Fitting a minibinder to a Lidleunavirus tail protein

The site on this Lidleunavirus tail protein posed a problem of mixed chemistry. Much of it is loop, with leucines and prolines lying among aspartates and exposed backbone groups, and the flanking helices add charges of both signs. A binder had to cover the greasy parts while leaving the polar ones with partners.

Target sequence: MAVAEDIQQDIVAWILEHKSNPLFLNELDEEQVYSYGVPRNVNGNKLNKIIILIREIAIQPNLYGSNQAQEEVATAQVQFFYPNESDVSPLTDDDGSPVYYDYYRDIEKPILDYLHEKKGWSRTLGGGHDLAPDTEQIYSTYHIHTSINYL

Starting binder, 81 residues: SLAEEVRRAVDALMEKVPPEYRGAAERGWEAAKAFDEVEFIRRVKELLVAIVKETRKASLRREANEIYNQLLDLEEELRRQ

The two are predicted to dock like this:
Amino acid sequence: MAVAEDIQQDIVAWILEHKSNPLFLNELDEEQVYSYGVPRNVNGNKLNKIIILIREIAIQPNLYGSNQAQEEVATAQVQFFYPNESDVSPLTDDDGSPVYYDYYRDIEKPILDYLHEKKGWSRTLGGGHDLAPDTEQIYSTYHIHTSINYL
Amino acid sequence: SLAEEVRRAVDALMEKVPPEYRGAAERGWEAAKAFDEVEFIRRVKELLVAIVKETRKASLRREANEIYNQLLDLEEELRRQ
């Protein structure tokens, strides 16, 4: 409960902090950040909202030296699911490509950088975008880790 | 100063506005420059939102968002005086 919920609360706080700026993306919604699972009736495509899902992967003791309880390494998964339907025309990039927003630059990087700076969560692997077959949402998955006893 | 940084950033942004909206955007920018302090900030906030809404370019939104945050800082500076 603690690790995934802590990350969820940090991401929610980051979103809320940015909502006073009207240029902040409406697709980022603090109510669409979930720990452990997304309710069955939630559909990011219908809501036109980005869904962020956090799951705890592992908490493992760091057993270097004689003291087993001094440090634990927590690993968590953060997934981003993007809506693929919109009544709004896509934005264009500087090179003329139609984009609404850049998944990595506008969403994933700022949030992951915040988690890194706030709690020391380091990315171990992740990125890349693929298509979820059930919902037809584009998504990305990141794994992050930190020492939970020294935050 | 922060006010000078904002002006330079808006000038740079205006050069990137697509031609079909640039005339309207530049008229809005010239009008805003005629004002000082609180009214300048209010008008530039509105200009930035209008540019993003009308052009719908992600790169312009990103730059305008940064300038908007600078305007919030400038607004706070003025309140402390």

All structures and outcomes here were computed rather than measured, so every statement about binding is a prediction. In the starting model, the binder's third helix touched the target's Leu23, the following loop met target Thr92, and the fourth helix reached target Asn21, Arg105 and Asp106. Each round applied replacements to the running best.

Round 1 tried Arg61→Tyr. Predicted affinity for the target was about unchanged. In the binder's fourth helix, arginine had formed a salt bridge with target Asp106 and lain against Leu25. Tyrosine gave these up, kept a hydrogen bond to the backbone of target Leu23, and packed against Leu23 and Leu91. The new nonpolar contact may have roughly offset the losses. The starting design stayed.

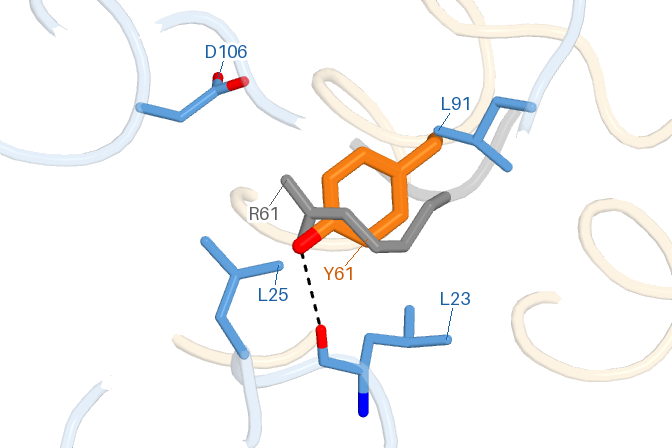
Arg61→Tyr near target Leu23, Leu25, Leu91 and Asp106, with the old side chain gray, the new one orange and target residues blue. Each close-up shows one of several predicted models, with close polar atoms joined by dashes; some don't hold up in repeat predictions, and the text doesn't count them.

Round 2 combined Arg56→Ile and Ala64→Leu. This form of the binder was predicted to grip less tightly. Arg56, in the loop, had touched target Leu91 and hydrogen-bonded to the backbones of Ser89 and Thr92, while Ala64, in the fourth helix, had grazed target Leu23. The variant could not be placed reliably. A branched loop residue or extra bulk at 64 might have been responsible, and neither was kept.

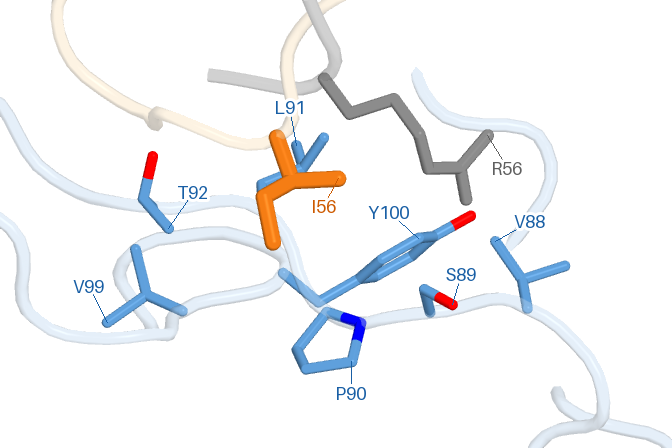
Arg56→Ile near target Ser89, Leu91 and Thr92, with the variant laid onto the earlier design's pose.

Round 3 paired Arg56→Gly with Asn69→Asp. The variant was expected to bind more strongly than the running best. Glycine shed arginine's side-chain contacts but kept the backbone hydrogen bond to target Thr92. In the fourth helix, residue 69 switched its hydrogen bond from target Asn21 to His18. The binder's Tyr68 also shifted to bond with the backbone of target Ser20, and its Leu72 reached target Glu17. The binder seemed to have resettled, though the credit could not be divided. Both replacements were carried forward.

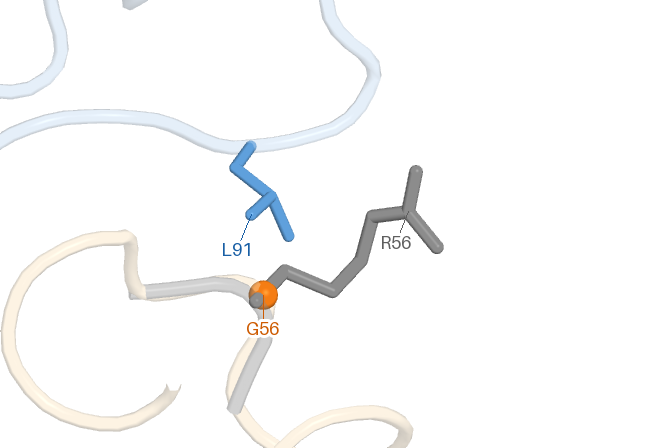
Arg56→Gly near target Leu91, with the old binder laid onto the new pose.

Round 4 tested Arg61→Phe. Computed affinity for the target was reduced. In the running best's model, arginine rested against target Leu91, and phenylalanine extended this to Leu23 and Leu25. Next door, the binder's Arg62 traded packing on target Arg105 for packing on Asp106. A ring among leucines looked reasonable, and the contacts did not clearly explain the decline. Arg61 was retained.

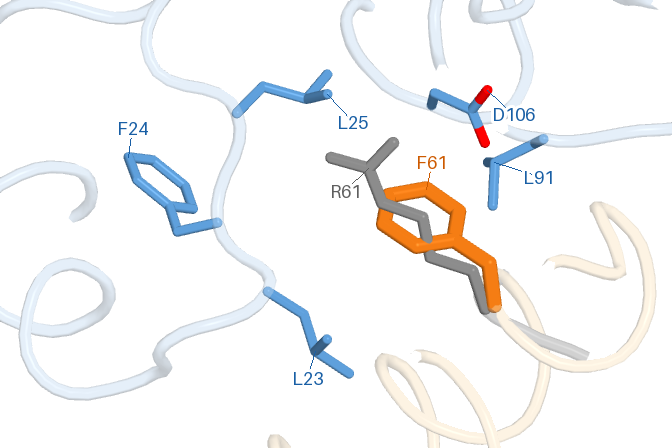
Arg61→Phe near target Leu23, Leu25, Leu91 and Asp106.

Round 5 made the replacement Tyr68→Glu. This form was predicted to hold the target far less tightly, and it was dropped. From the fourth helix, tyrosine had hydrogen-bonded to both the side chain and backbone of target Ser20 while lying against Asn21. No trustworthy arrangement emerged with glutamate, which can accept hydrogen bonds but presumably could not replace the ring's broad surface.

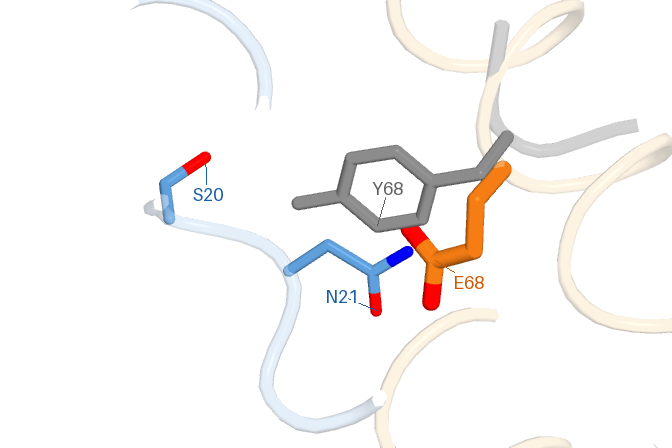
Tyr68→Glu beside target Ser20 and Asn21.

Round 6 tried Asp69→Ser. Stronger binding than the running best was predicted. Serine, like aspartate, touched and hydrogen-bonded to target His18, and the binder's Tyr68 gained packing against target Ser20 and Pro22. A small neutral hydroxyl may have satisfied the histidine while letting the nearby ring settle. Ser69 joined the running best.

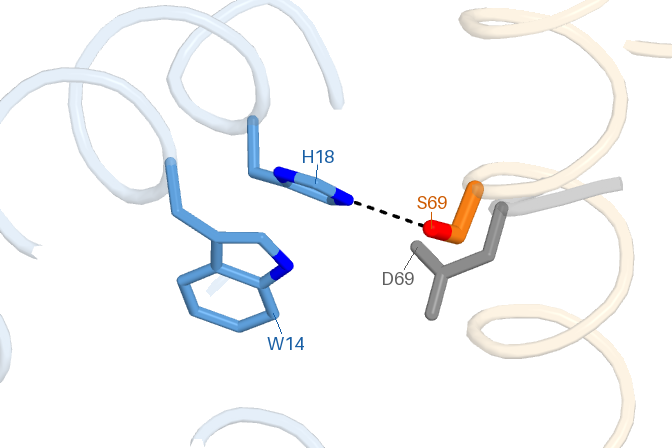
Asp69→Ser near target Trp14 and His18.

Round 7 introduced Arg62→Thr. Predicted affinity improved. In the fourth helix, arginine had formed a salt bridge with target Asp106, but it also lay against the like-charged Arg105. Threonine preserved that packing and hydrogen-bonded to Asp106. It probably suited these adjacent opposite charges because it could engage one without repelling the other. Thr62 was kept.

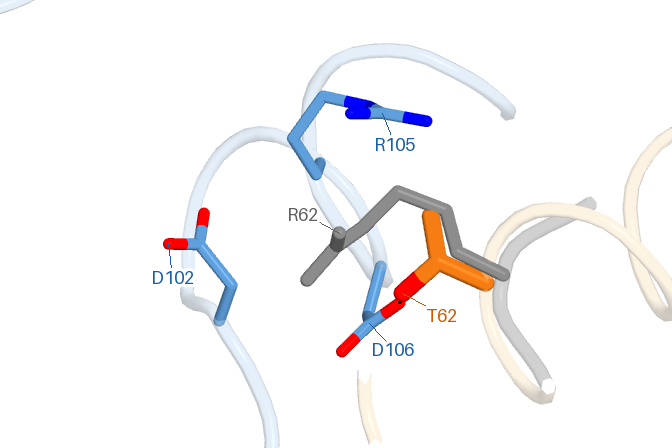
Arg62→Thr near target Asp102, Arg105 and Asp106.

Round 8 tested Val52→Tyr. This form of the binder was expected to grip much more weakly. Valine, in the third helix, had sat against target Leu23, a natural pairing of aliphatic side chains. The tyrosine variant found no dependable placement, suggesting too little room for a large ring. Val52 stayed.

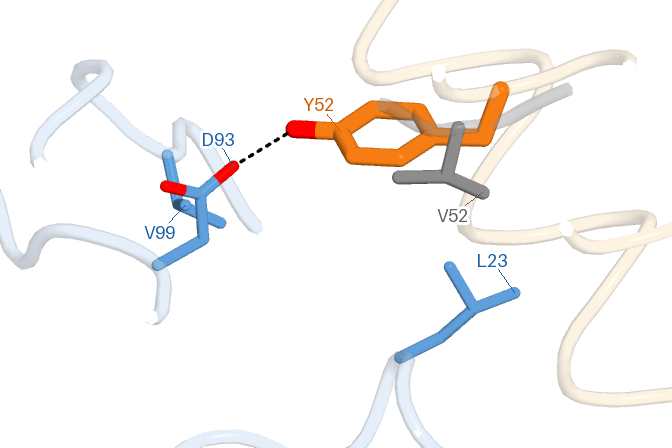
Val52→Tyr near target Leu23, Asp93 and Val99.

Round 9 combined Lys53→Arg and Arg61→Phe. The variant was predicted to bind more strongly than the running best, and both replacements were adopted. Lys53, in the third helix, had made no consistent target contact, and arginine only brushed target Pro22 and Leu23. Arg61 had by now been touching target Leu91, bonding to the backbone of Tyr100 and pairing with Asp106. Phenylalanine instead packed against Leu25, Leu91 and Asp106.

The same phenylalanine had fared worse in round 4. Since then positions 62 and 69 had changed, and Arg53 arrived alongside it, so the gain could not be assigned to the ring alone. A replacement's value can depend on the sequence around it.

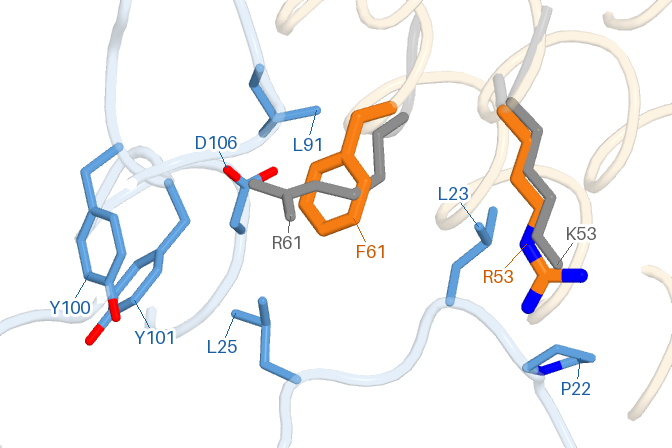
Arg61→Phe and Lys53→Arg near target Pro22, Leu23, Leu25, Leu91 and Asp106.

Round 10 paired Ser59→Ala with Thr62→Asp. Computed affinity fell sharply. Ser59, early in the fourth helix, had only skimmed target Asp94, whereas Thr62 had engaged target Arg105 and Asp106. The model could not seat the variant with confidence. Repulsion between the new aspartate and Asp106 was a plausible cause, although the alanine could not be excluded. Both were discarded.

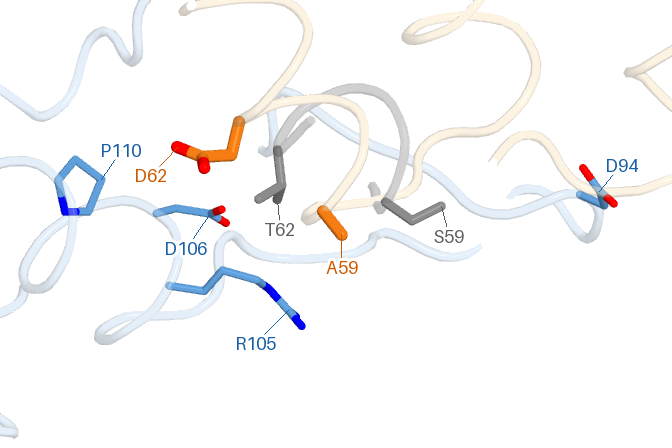
Thr62→Asp and Ser59→Ala near target Asp94, Arg105 and Asp106.

Round 11 tried Ser69→Asp. This form was predicted to grip the target less tightly. Aspartate kept the hydrogen bond to target His18 and added packing there. The binder's Tyr68 gained hydrogen bonds but lost its packing against target Ser20 and Pro22. This mirrored round 6 and supported the inference that serine helped by accommodating that ring. Ser69 remained.

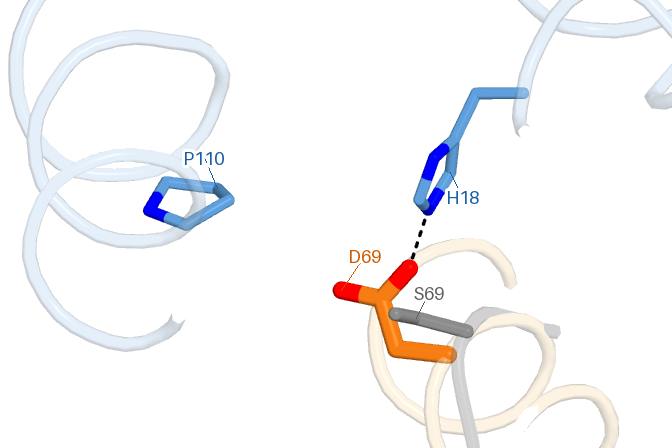
Ser69→Asp near target His18 and Pro110.

Round 12 tested Gly56→Ala. Binding was expected to be on par with the running best. Both loop residues made the same backbone hydrogen bond to target Thr92, which needs no side chain. The added methyl group appeared tolerable but found no partner, and glycine was retained.

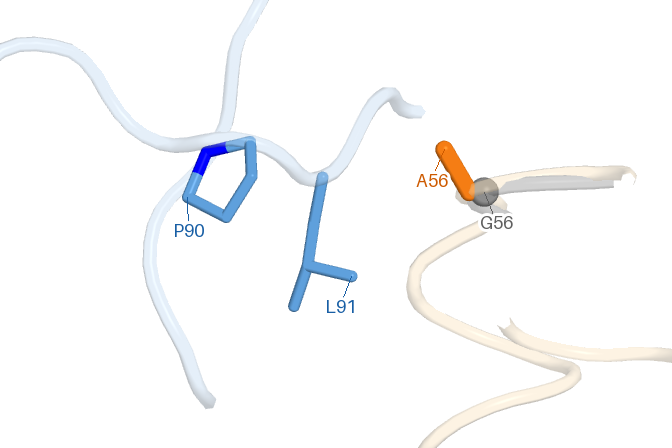
Gly56→Ala beside target Pro90 and Leu91.

Round 13 introduced Glu66→Asp. Predicted affinity was essentially unchanged. Glutamate, in the fourth helix, had formed a salt bridge with target Arg105, while the shorter aspartate made no lasting contact. The bridge therefore seemed to contribute little, as is common for charge pairs that compete with water. The running best kept Glu66.

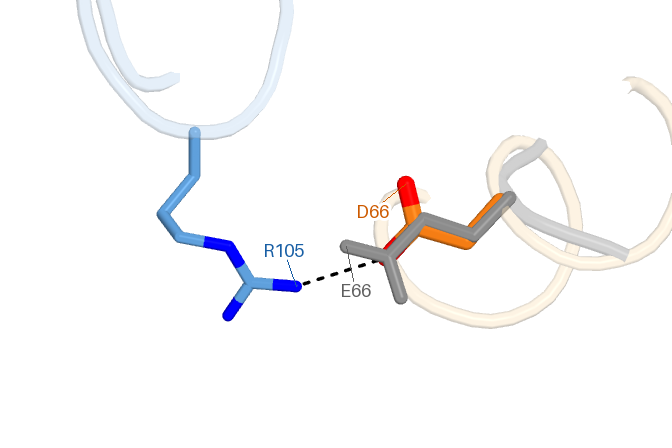
Glu66→Asp near target Arg105.

Round 14 tried Ala58→Leu. The modelled grip of this form was weaker. At the start of the fourth helix, alanine had touched target Leu91 and bonded to Thr92 backbone to backbone. Leucine kept both and also reached target Val99 and Tyr101. The longer contact list did not account for the loss, though crowding was possible. Ala58 stayed.

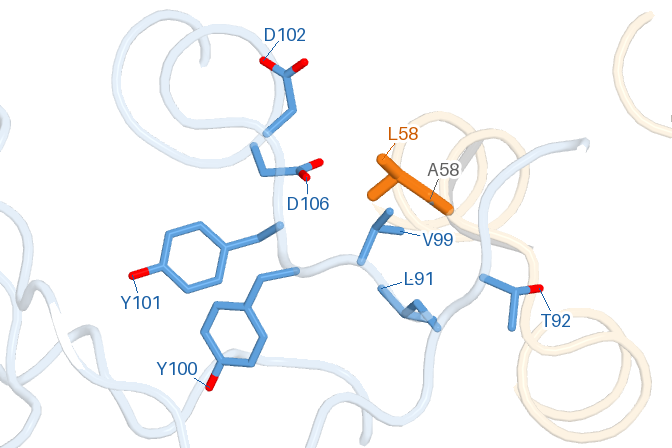
Ala58→Leu near target Leu91, Thr92, Val99 and Tyr101.

Round 15 combined Lys57→His and Ser69→Asn. Far weaker binding than the running best was predicted. Lys57, in the loop, had hydrogen-bonded to the backbone of target Asp93, and Ser69 to target His18. The variant had no credible bound structure. With two distant hydrogen-bonding positions altered together, the cause could not be located, and neither replacement was kept.

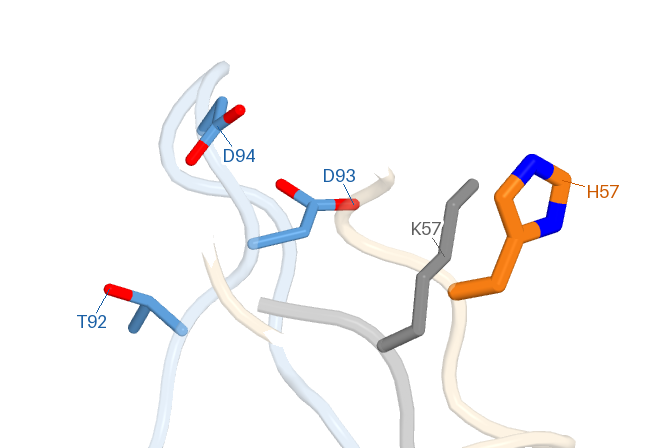
Lys57→His near target Thr92, Asp93 and Asp94.

Round 16 tested Leu72→Val. Computed affinity dropped steeply. Further along the fourth helix, leucine had lain against target Glu17 and His18, whereas valine scarcely reached Glu17. The binder's Tyr68 also lost its hold on target Ser20. Even polar residues offer carbon surface to pack against, and valine was probably too short to use it, besides being less suited to a helix. Leu72 was retained.

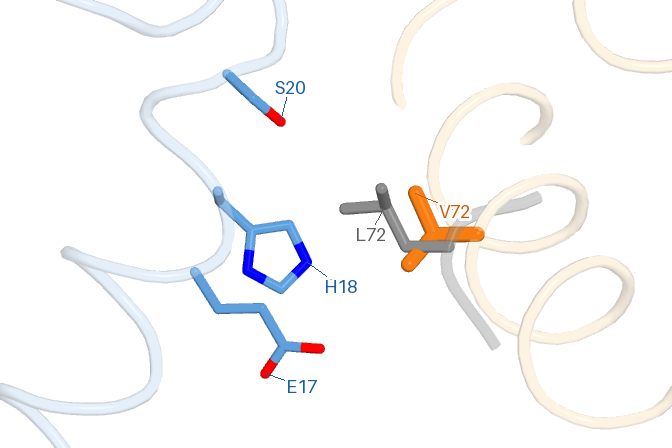
Leu72→Val near target Glu17, His18 and Ser20.

Round 17 introduced Ser59→His. This form was predicted to grip about as tightly as before. Histidine turned serine's glancing contact with target Asp94 into a hydrogen bond. That bond may have been worth little more than the bonds to water it displaced. Ser59 stayed.

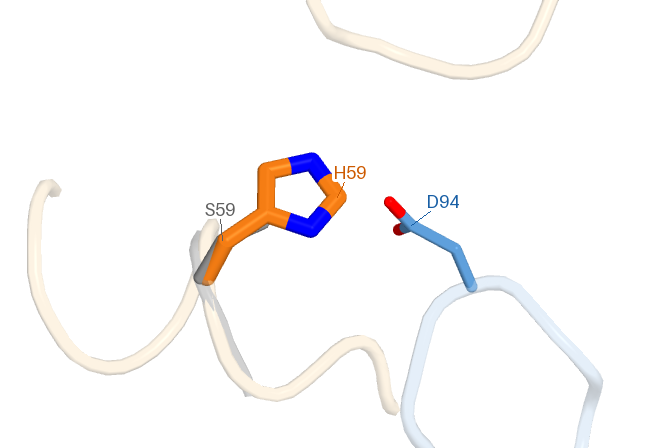
Ser59→His beside target Asp94.

Round 18 tried Ala64→Asn. The variant was expected to bind far more weakly than the running best. Alanine had lightly touched target Leu23. Asparagine made no stable target contact, and the binder's Lys57 lost its bond to the backbone of target Asp93. The leucine variant in round 2 had also fared worse, albeit with a second replacement, so space here may have been limited. Alanine was kept.

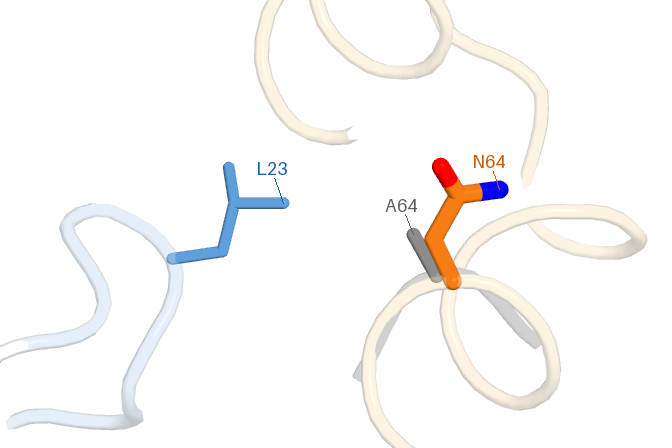
Ala64→Asn near target Leu23.

The best design overall was the one from round 9, carrying Lys53→Arg, Arg56→Gly, Arg61→Phe, Arg62→Thr and Asn69→Ser. It had a confidently modelled interface and was predicted to bind far better than the start.

Final binder: SLAEEVRRAVDALMEKVPPEYRGAAERGWEAAKAFDEVEFIRRVKELLVAIVRETGKASLFTEANEIYSQLLDLEEELRRQ

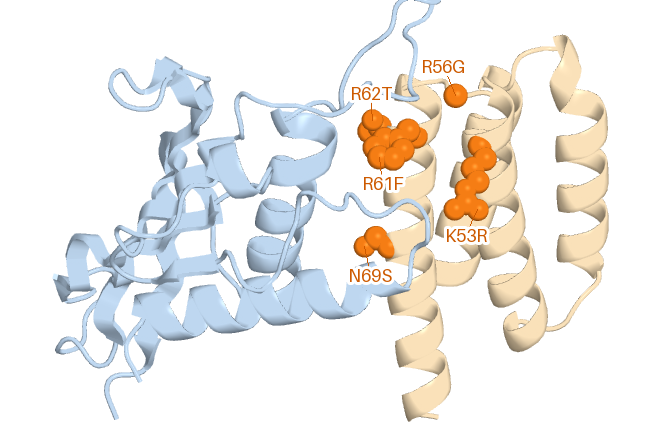
The whole final complex, with the target pale blue, the binder pale orange and side chains that differ from the start as orange spheres.

Against this target, the predictions favored an aromatic ring at binder position 68 over target Ser20 to Pro22, leucine's reach at 72 against target Glu17 and His18, and compact nonpolar residues at 52 and 64 beside target Leu23. They preferred small, neutral hydroxyl residues at 62, facing target Arg105 and Asp106, and at 69, facing target His18. Near target Leu91 and Thr92, glycine or alanine at 56 and alanine at 58 sufficed to support the backbone bonds. Phenylalanine at 61 fitted against target Leu25 and Leu91, but was favored only alongside Arg53, Thr62 and Ser69.

The predictions argued against added bulk at 52, 58 or 64, a shorter side chain at 72, and acidic residues at 68, at 69 in place of serine, and possibly at 62. Polar contacts from 59 and 66 made little difference. Overall, they favored side chains sized to their spot over those that simply touched more of the target.